The target is glutaredoxin, a small redox protein that uses glutathione to reduce disulfide bonds.

Target sequence: MTRVKIYSTGTCPICDKAKSLLTKWGVAYQEIRVDQDQAGLKEMMQVSNNARTVPQITIDEKWIGGFTELTELHMDGELDDLIESPD

Its binding site is a mostly helical surface, where exposed nonpolar side chains lie between a basic edge and an acidic one. An 87-residue minibinder covers it with its first and third helices.

Starting binder sequence: HPSDEEKVVGILEYLIELLGDYAKEFEKVSDDQKTLNRILSMRQKMINTLSDFRKYRGSVDDLRETVKGFAQFLEKMEAEITRVQNQ

Here is the predicted structure of the unmutated complex.
């Protein structure tokens, strides 16, 4: 069960980077393509403060923001608990 | 888990790469040299910031604050470019 959702489109370089960072860090995520899913777009606007840009990210159903906020959480060490490493 | 320095440097390196990708894509679809120069100038500033940090053994805390600002600029720049292209 994934704790992270990313709302994205297929033509979004910064979305691609956000996903790449999550993968590099070992953080599992669910992607919702709002360019293919009207319900997904509505969900994104409902969980955010009516944001119309991508990416938007939630952790445990809490909206954290987009790419900037994701990088801040990582640099502040807040994503470490989400990393599923078998070490 | 990566160190605080590794996290911050890793984000800065990704921002440099992403802004390079933006410059390439923007140049293909627009003749707006003012916007292109802003993109390239910020990318160079990020490169210089990383180089100075490594050369002068700067504070990770200071770099983190700077990189948070760079991430904010990049997201705002993408939004601004999208708005201009849709005029």
């Amino acid at each position: 069960m994934t704790r992270v959702k990313i709302y994205s489109t297929g033509t979004c370089p910064i979305c691609d980077k956000a996903k790449s960072l999550l993968t590099k860090w070992g953080v599992a995520y669910q992607e919702i393509r709002v360019d293919q899913d009207q319900a997904g777009l509505k969900e994104m606007m409902q969980v955010s403060n009516n944001a119309r840009t991508v990416p938007q990210i939630t952790i445990d159903e809490k909206w954290i923001g987009g790419f900037t906020e994701l990088t801040e959480l990582h640099m502040d060490g807040e994503l470490d608990d989400l990393i599923e490493s078998p070490d | 888990h990566p160190s605080d320095e590794e996290k911050v440097v890793g984000i800065l390196e990704y921002l440099i790469e992403l802004l390079g990708d933006y410059a390439k894509e923007f140049e293909k679809v627009s003749d707006d040299q003012k916007t292109l120069n802003r993109i390239l100038s910020m990318r160079q500033k990020m490169i210089n910031t990383l180089s100075d940090f490594r050369k002068y053994r700067g504070s990770v805390d200071d770099l983190r604050e700077t990189v948070k600002g760079f991430a904010q600029f990049l997201e705002k720049m993408e939004a601004e470019i999208t708005r201009v292209q849709n005029q």

On binder helix 1, V8, I11, Y14, L15 and L18 meet a nonpolar strip that includes target I14, L21, F67 and M75. Binder helix 3 runs past target T68, E72 and D76. Every structure and binding effect described here is computed rather than measured. Each trial mutates the best design so far, called the baseline, and only a predicted improvement is carried forward.

Trial 1 makes the mutation E78->Q on binder helix 3, where the glutamate rests against target I14. Provided E78->Q is present, the binder's hold on the target is predicted to stay about the same, so the baseline stands. Glutamine keeps the I14 contact, suggesting that the charge matters little in this setting.

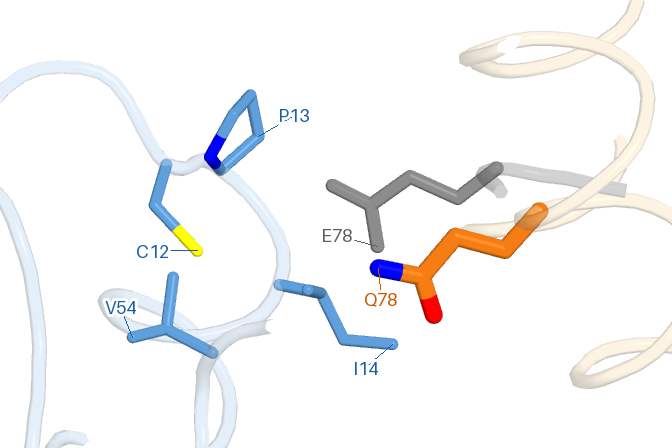
E78->Q near target C12, P13, I14 and V54, with the old side chain gray, the new one orange and target residues blue. Here and below, any dashes link polar atoms that lie close in one sampled model; some don't hold up in repeat predictions, and the text doesn't count them.

Trial 2 combines V8->Y/R64->Y. Both original residues touch target M75, and the arginine also hydrogen bonds to its backbone. Here is the call for the pair: predicted binding is down. The variant cannot be placed reliably on the target and is dropped. Two aromatic rings may crowd M75, but neither mutation can be blamed alone.

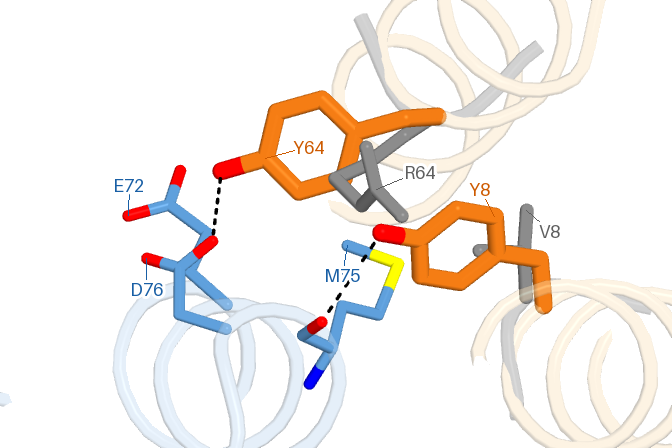
V8->Y/R64->Y beside target E72, M75 and D76.

Trial 3 introduces D4->K/K7->R. Binder D4 has no steady partner, while binder K7 touches target H74 and forms a salt bridge with target D80. The predicted effect of this change is a tighter hold, and both mutations enter the baseline. The new lysine only grazes target M75 and D76. The arginine keeps the old contacts and adds target M75 and G77, while binder R64 gains salt bridges to target E72 and D76. Extra positive charge probably suits this acidic edge, although the two contributions cannot be separated.

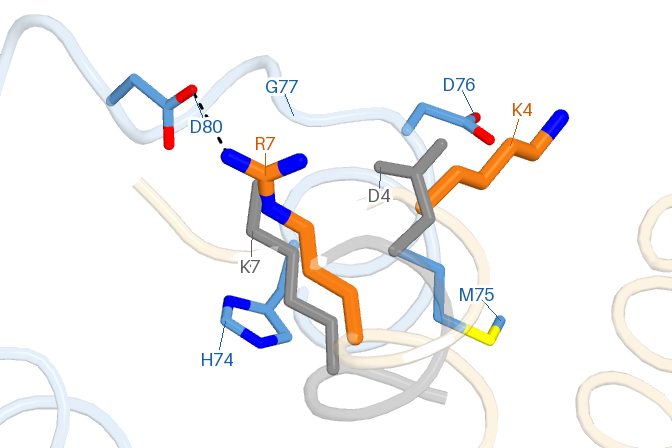
D4->K/K7->R with target H74, M75, D76, G77 and D80.

Trial 4 tests R64->F, replacing an arginine that lies against target E72 and M75 and pairs with the charges of E72 and D76. Given R64->F, predicted binding stays level, and arginine is retained. The ring touches all three residues. Binder R7 meanwhile trades its salt bridge for hydrogen bonds to the backbone of target H74 and M75. These contacts may offset the lost charge pairing.

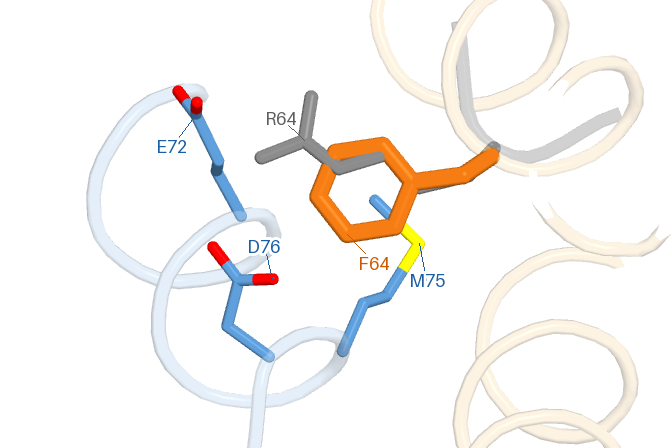
R64->F with target E72, M75 and D76.

Trial 5 places H1->K at the binder's amino terminus, where histidine touches target D80. The variant is predicted to be about as good a binder as the baseline and is not kept. Lysine scarcely reaches D80, perhaps because a mobile chain end is a poor place to anchor a salt bridge.

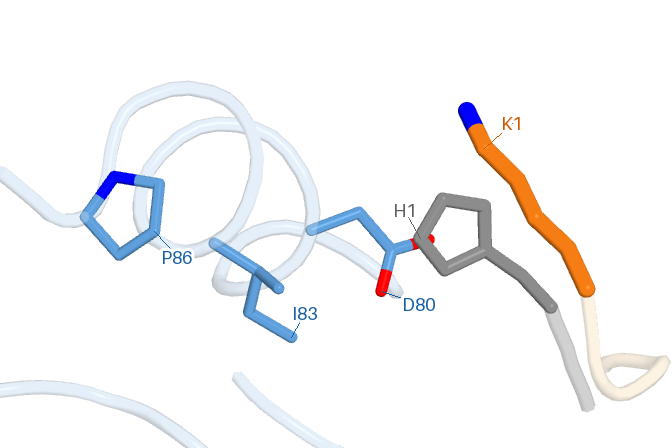
H1->K near target D80, I83 and P86.

Trial 6 returns to E78->Q, now alongside D4->K/K7->R. Here the glutamate touches target P13 and I14 and hydrogen bonds to the I14 backbone. Computed target engagement improves relative to the baseline, and the mutation is adopted. Glutamine leaves P13, keeps its I14 contacts and adds a hydrogen bond to the backbone of target V54. An amide can donate hydrogen bonds as well as accept them, which may explain the gain. Comparison with trial 1 shows that a mutation's predicted value can depend on the rest of the sequence.

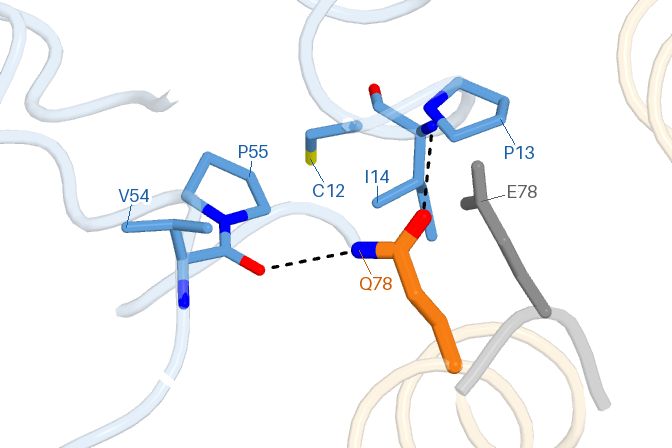
E78->Q among target C12, P13, I14, V54 and P55.

Trial 7 makes I11->M, at a binder position nestled among target L21, T71, H74 and M75. With methionine present, the binder's grip is expected to hold steady, so isoleucine stays. Methionine reaches the same residues, and its flexible nonpolar chain presumably adapts to the same space.

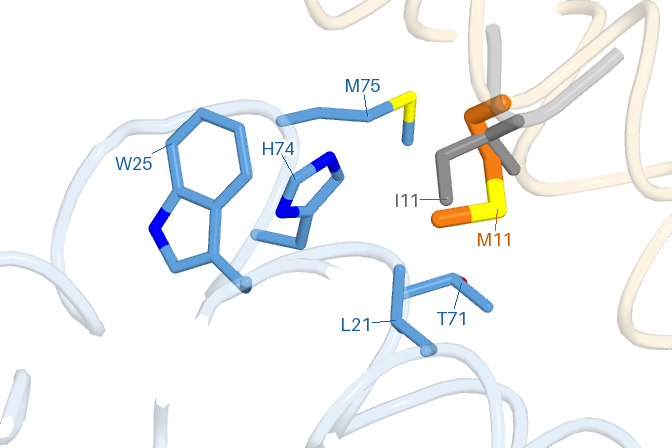
I11->M among target L21, W25, T71, H74 and M75.

Trial 8 tests Y22->V on helix 1, where the tyrosine leans on target P13. The call for Y22->V is that predicted binding is flat, leaving the baseline unchanged. Valine makes no lasting target contact. Binder L18 gains target F67, while binder Q78 loses its hydrogen bonds to the target backbone. The ring's contact with P13 appears dispensable.

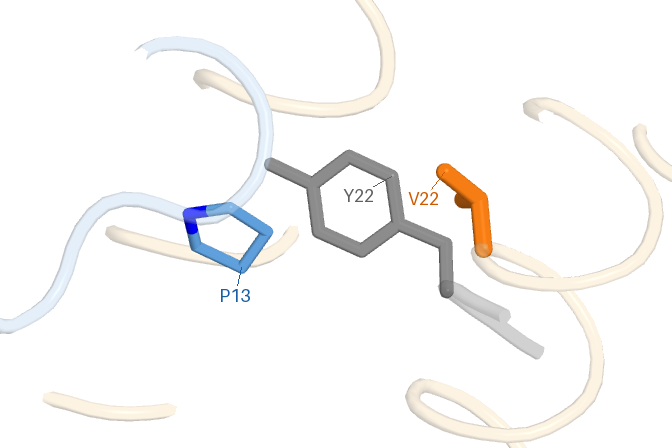
Y22->V near target P13.

Trial 9 introduces R64->M, replacing the arginine that touches target M75 and forms salt bridges with target E72 and D76. The modelled effect is a looser hold, and the mutation is discarded. Methionine retains only M75, and binder K68 also loses its salt bridge to target E72. Since phenylalanine is tolerated here, charge alone cannot be the explanation. The position seems to need contact with E72 and D76, whether through charge pairing or a broad ring.

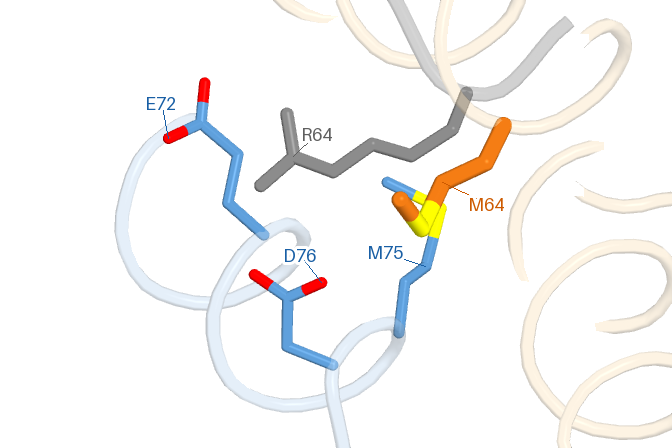
R64->M beside target E72, M75 and D76.

Trial 10 makes K68->R at a binder lysine that forms a salt bridge with target E72. Given this mutation, computed binding stays level, and lysine remains. Arginine makes the same bridge, so either positive side chain appears to serve.

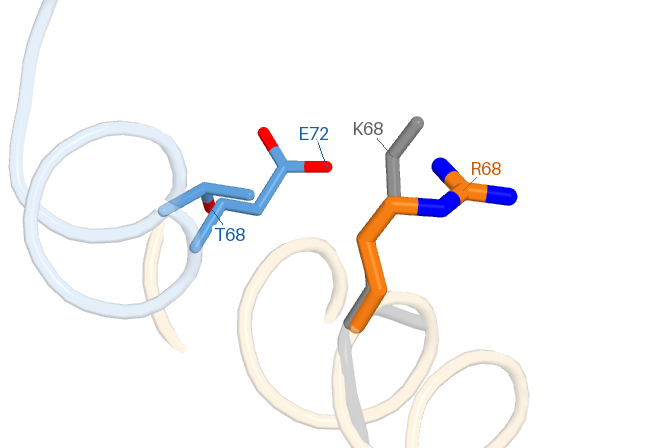
K68->R with target T68 and E72.

Trial 11 reverses a charge with R7->E. In the current baseline, this arginine lies across target H74, M75 and G77. The variant is predicted to be a far worse binder than the baseline and is rejected. Glutamate gives up those contacts and sits near target D80, while binder R64 loses its bridge to target E72. Repulsion from the acidic edge probably compounds the lost packing.

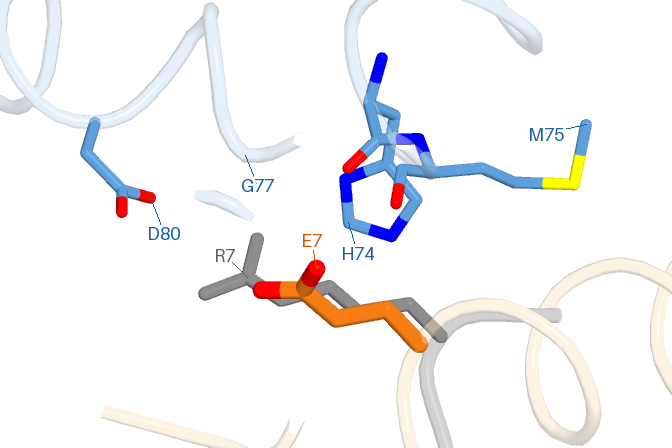
R7->E with target H74, M75, G77 and D80.

Trial 12 combines R7->P/E75->R. Binder R7 covers target H74, M75 and G77. Binder E75, though close to the like charge of target E69, hydrogen bonds to the backbone of target F67 and T68 and to the T68 side chain. Predicted target engagement is greatly reduced, and the baseline stands. No dependable bound arrangement emerges. Proline may distort helix 1, and arginine cannot accept hydrogen bonds as glutamate does, but the trial isolates neither effect.

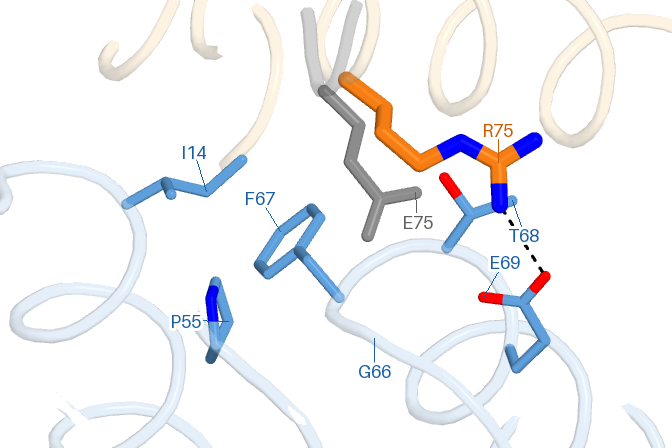
E75->R near target G66, F67, T68 and E69.

Trial 13 tests I11->Y, replacing the isoleucine surrounded by target L21, T71, H74 and M75. Provided tyrosine is present, the binder's hold is predicted to loosen sharply, so it is not kept. Tyrosine loses M75 while still touching the others. Because methionine is tolerated, the likely difficulty is fitting a rigid ring with a polar tip into this space.

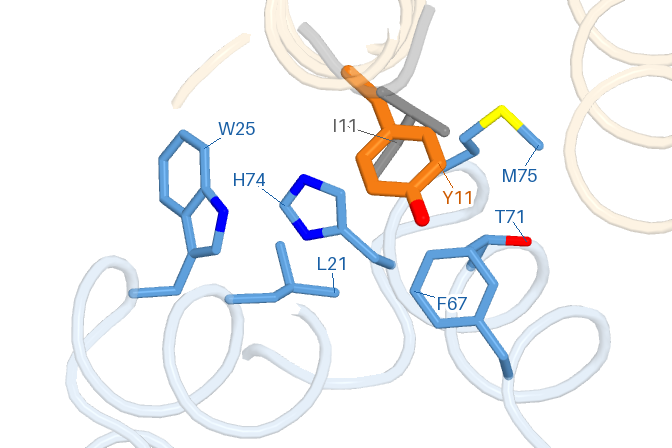
I11->Y among target L21, W25, F67, T71, H74 and M75.

Trial 14 combines K68->H/E75->F. The lysine pairs with target E72, and the glutamate hydrogen bonds to target F67 and T68. Here the call is that predicted binding is far down, and both mutations are dropped. Histidine keeps a hydrogen bond to E72 in place of the salt bridge, while phenylalanine merely brushes T68. Binder Q72 also loses hold of target T68. Removing the glutamate's hydrogen bonds is a plausible cause, though the histidine may contribute.

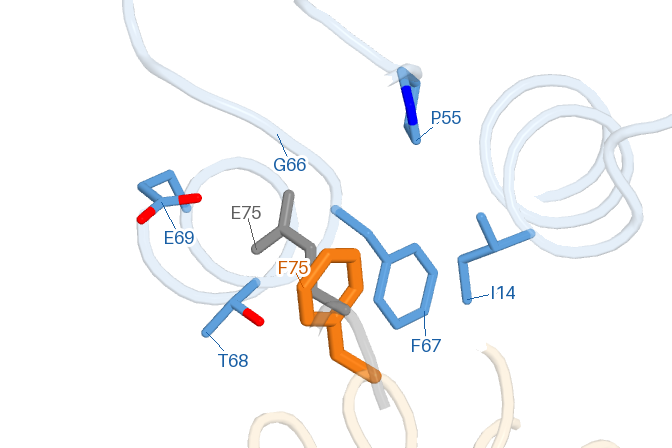
E75->F near target G66, F67, T68 and E69.

Trial 15 makes Y22->Q, again replacing the tyrosine that rests on target P13. The computed effect on the binder's hold is a tightening, and the mutation joins the baseline. Glutamine makes only glancing contact with target K17, but binder Y14 gains a hydrogen bond to target S20 and contact with target W25. Valine also removes the ring without this benefit, so a polar side chain may help helix 1 settle differently. The glutamine's own contacts do not explain the result.

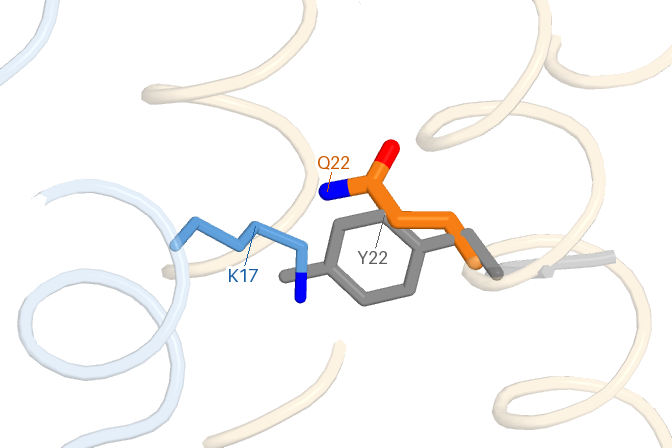
Y22->Q near target K17, with the old binder laid onto the new pose.

Trial 16 introduces L15->Y, where the binder's leucine sits against target F67. Given L15->Y, predicted binding drops steeply, and leucine stays. Tyrosine keeps F67 and adds a hydrogen bond to target T71, yet binder R7 and Y14 lose hydrogen bonds to the target backbone. The larger side chain probably displaces helix 1, costing more than the new bond returns.

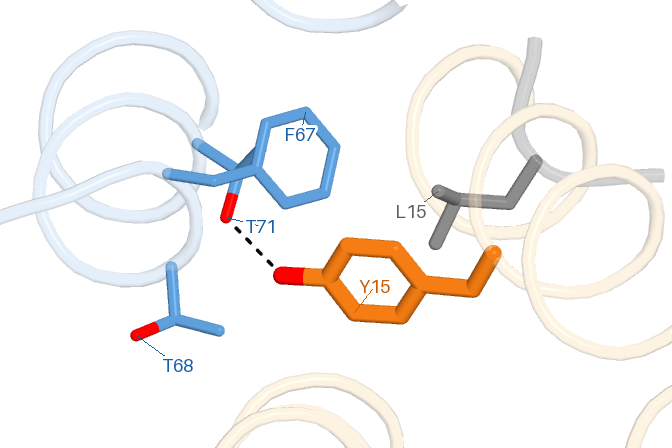
L15->Y with target F67, T68 and T71.

Trial 17 tests A71->Q on helix 3, where the alanine lies against target T68. The variant is modelled as a much worse binder than the baseline and is set aside. Glutamine still touches T68 and hydrogen bonds to target T71, but binder R7 and Y14 again lose bonds to the target backbone. As in trial 16, added bulk in the middle of the interface seems to disturb contacts farther away.

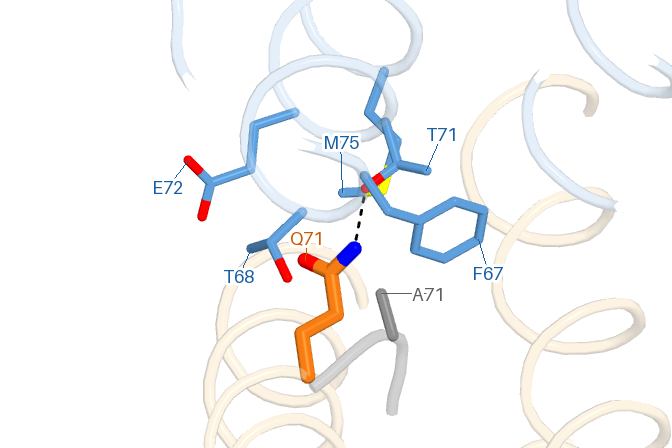
A71->Q with target F67, T68, T71, E72 and M75.

Trial 18 makes L74->A, shortening a binder leucine that touches target K17 and F67. Predicted target engagement is improved relative to the baseline, and the mutation is adopted. Alanine only skims target I14. Elsewhere, binder P2, I11 and Y14 gain contacts with target W25, L21 and K17, respectively, although some other contacts are lost. A smaller side chain may let helix 1 sit more comfortably on the target.

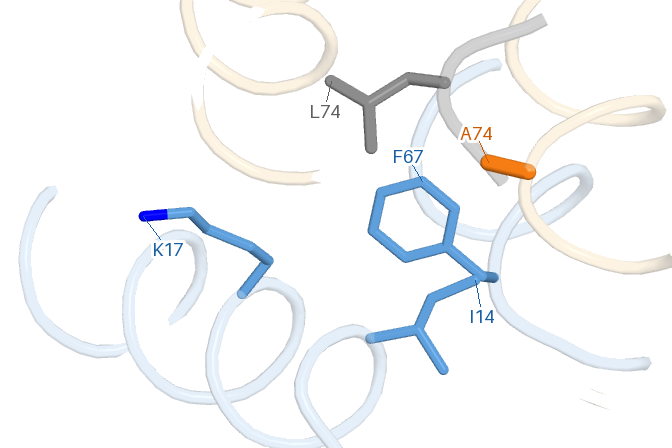
L74->A near target I14, K17 and F67.

The best design overall carries D4->K/K7->R/Y22->Q/L74->A/E78->Q. It is predicted to bind far better than the starting design, and its interface is modelled with confidence.

Final binder sequence: HPSKEERVVGILEYLIELLGDQAKEFEKVSDDQKTLNRILSMRQKMINTLSDFRKYRGSVDDLRETVKGFAQFAEKMQAEITRVQNQ

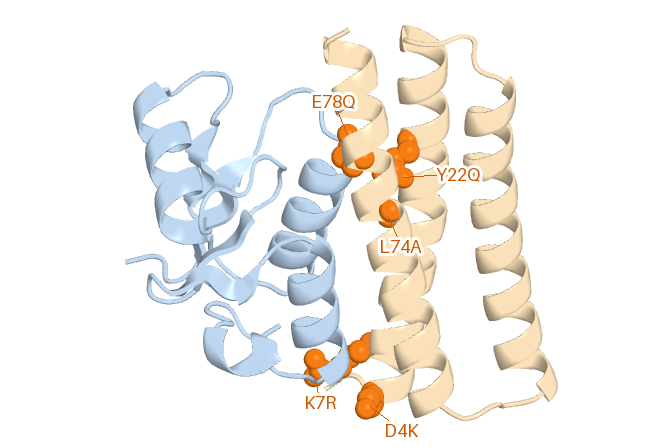
The whole final complex, with the target pale blue, the binder pale orange and side chains that differ from the start as orange spheres.

Against this glutaredoxin, the predictions favor a closely fitted nonpolar center with complementary polar groups around it. Binder position 11 suits isoleucine or methionine against target L21, T71, H74 and M75. Near target F67 and T68, the favored binder residues are leucine at 15 and alanine at 71 and 74. Binder Y14 and L18 extend this surface, although neither is varied here.

At the target's acidic edge, the predictions favor binder R7 together with K4, lysine or arginine at binder position 68, and arginine or phenylalanine at 64 to span target E72, M75 and D76. Toward the other end, they favor keeping binder E75 for its hydrogen bonds to target F67 and T68, with glutamine at binder position 78 to meet the target backbone and at the peripheral position 22.

The binder substitutions they disfavor are glutamate at 7, methionine at 64, tyrosine at 11 or 15 and glutamine at 71, along with paired tyrosines at 8 and 64 and both combinations that replace E75. In the center of this interface, a new hydrogen bond is unlikely to repay the bulk needed to make it.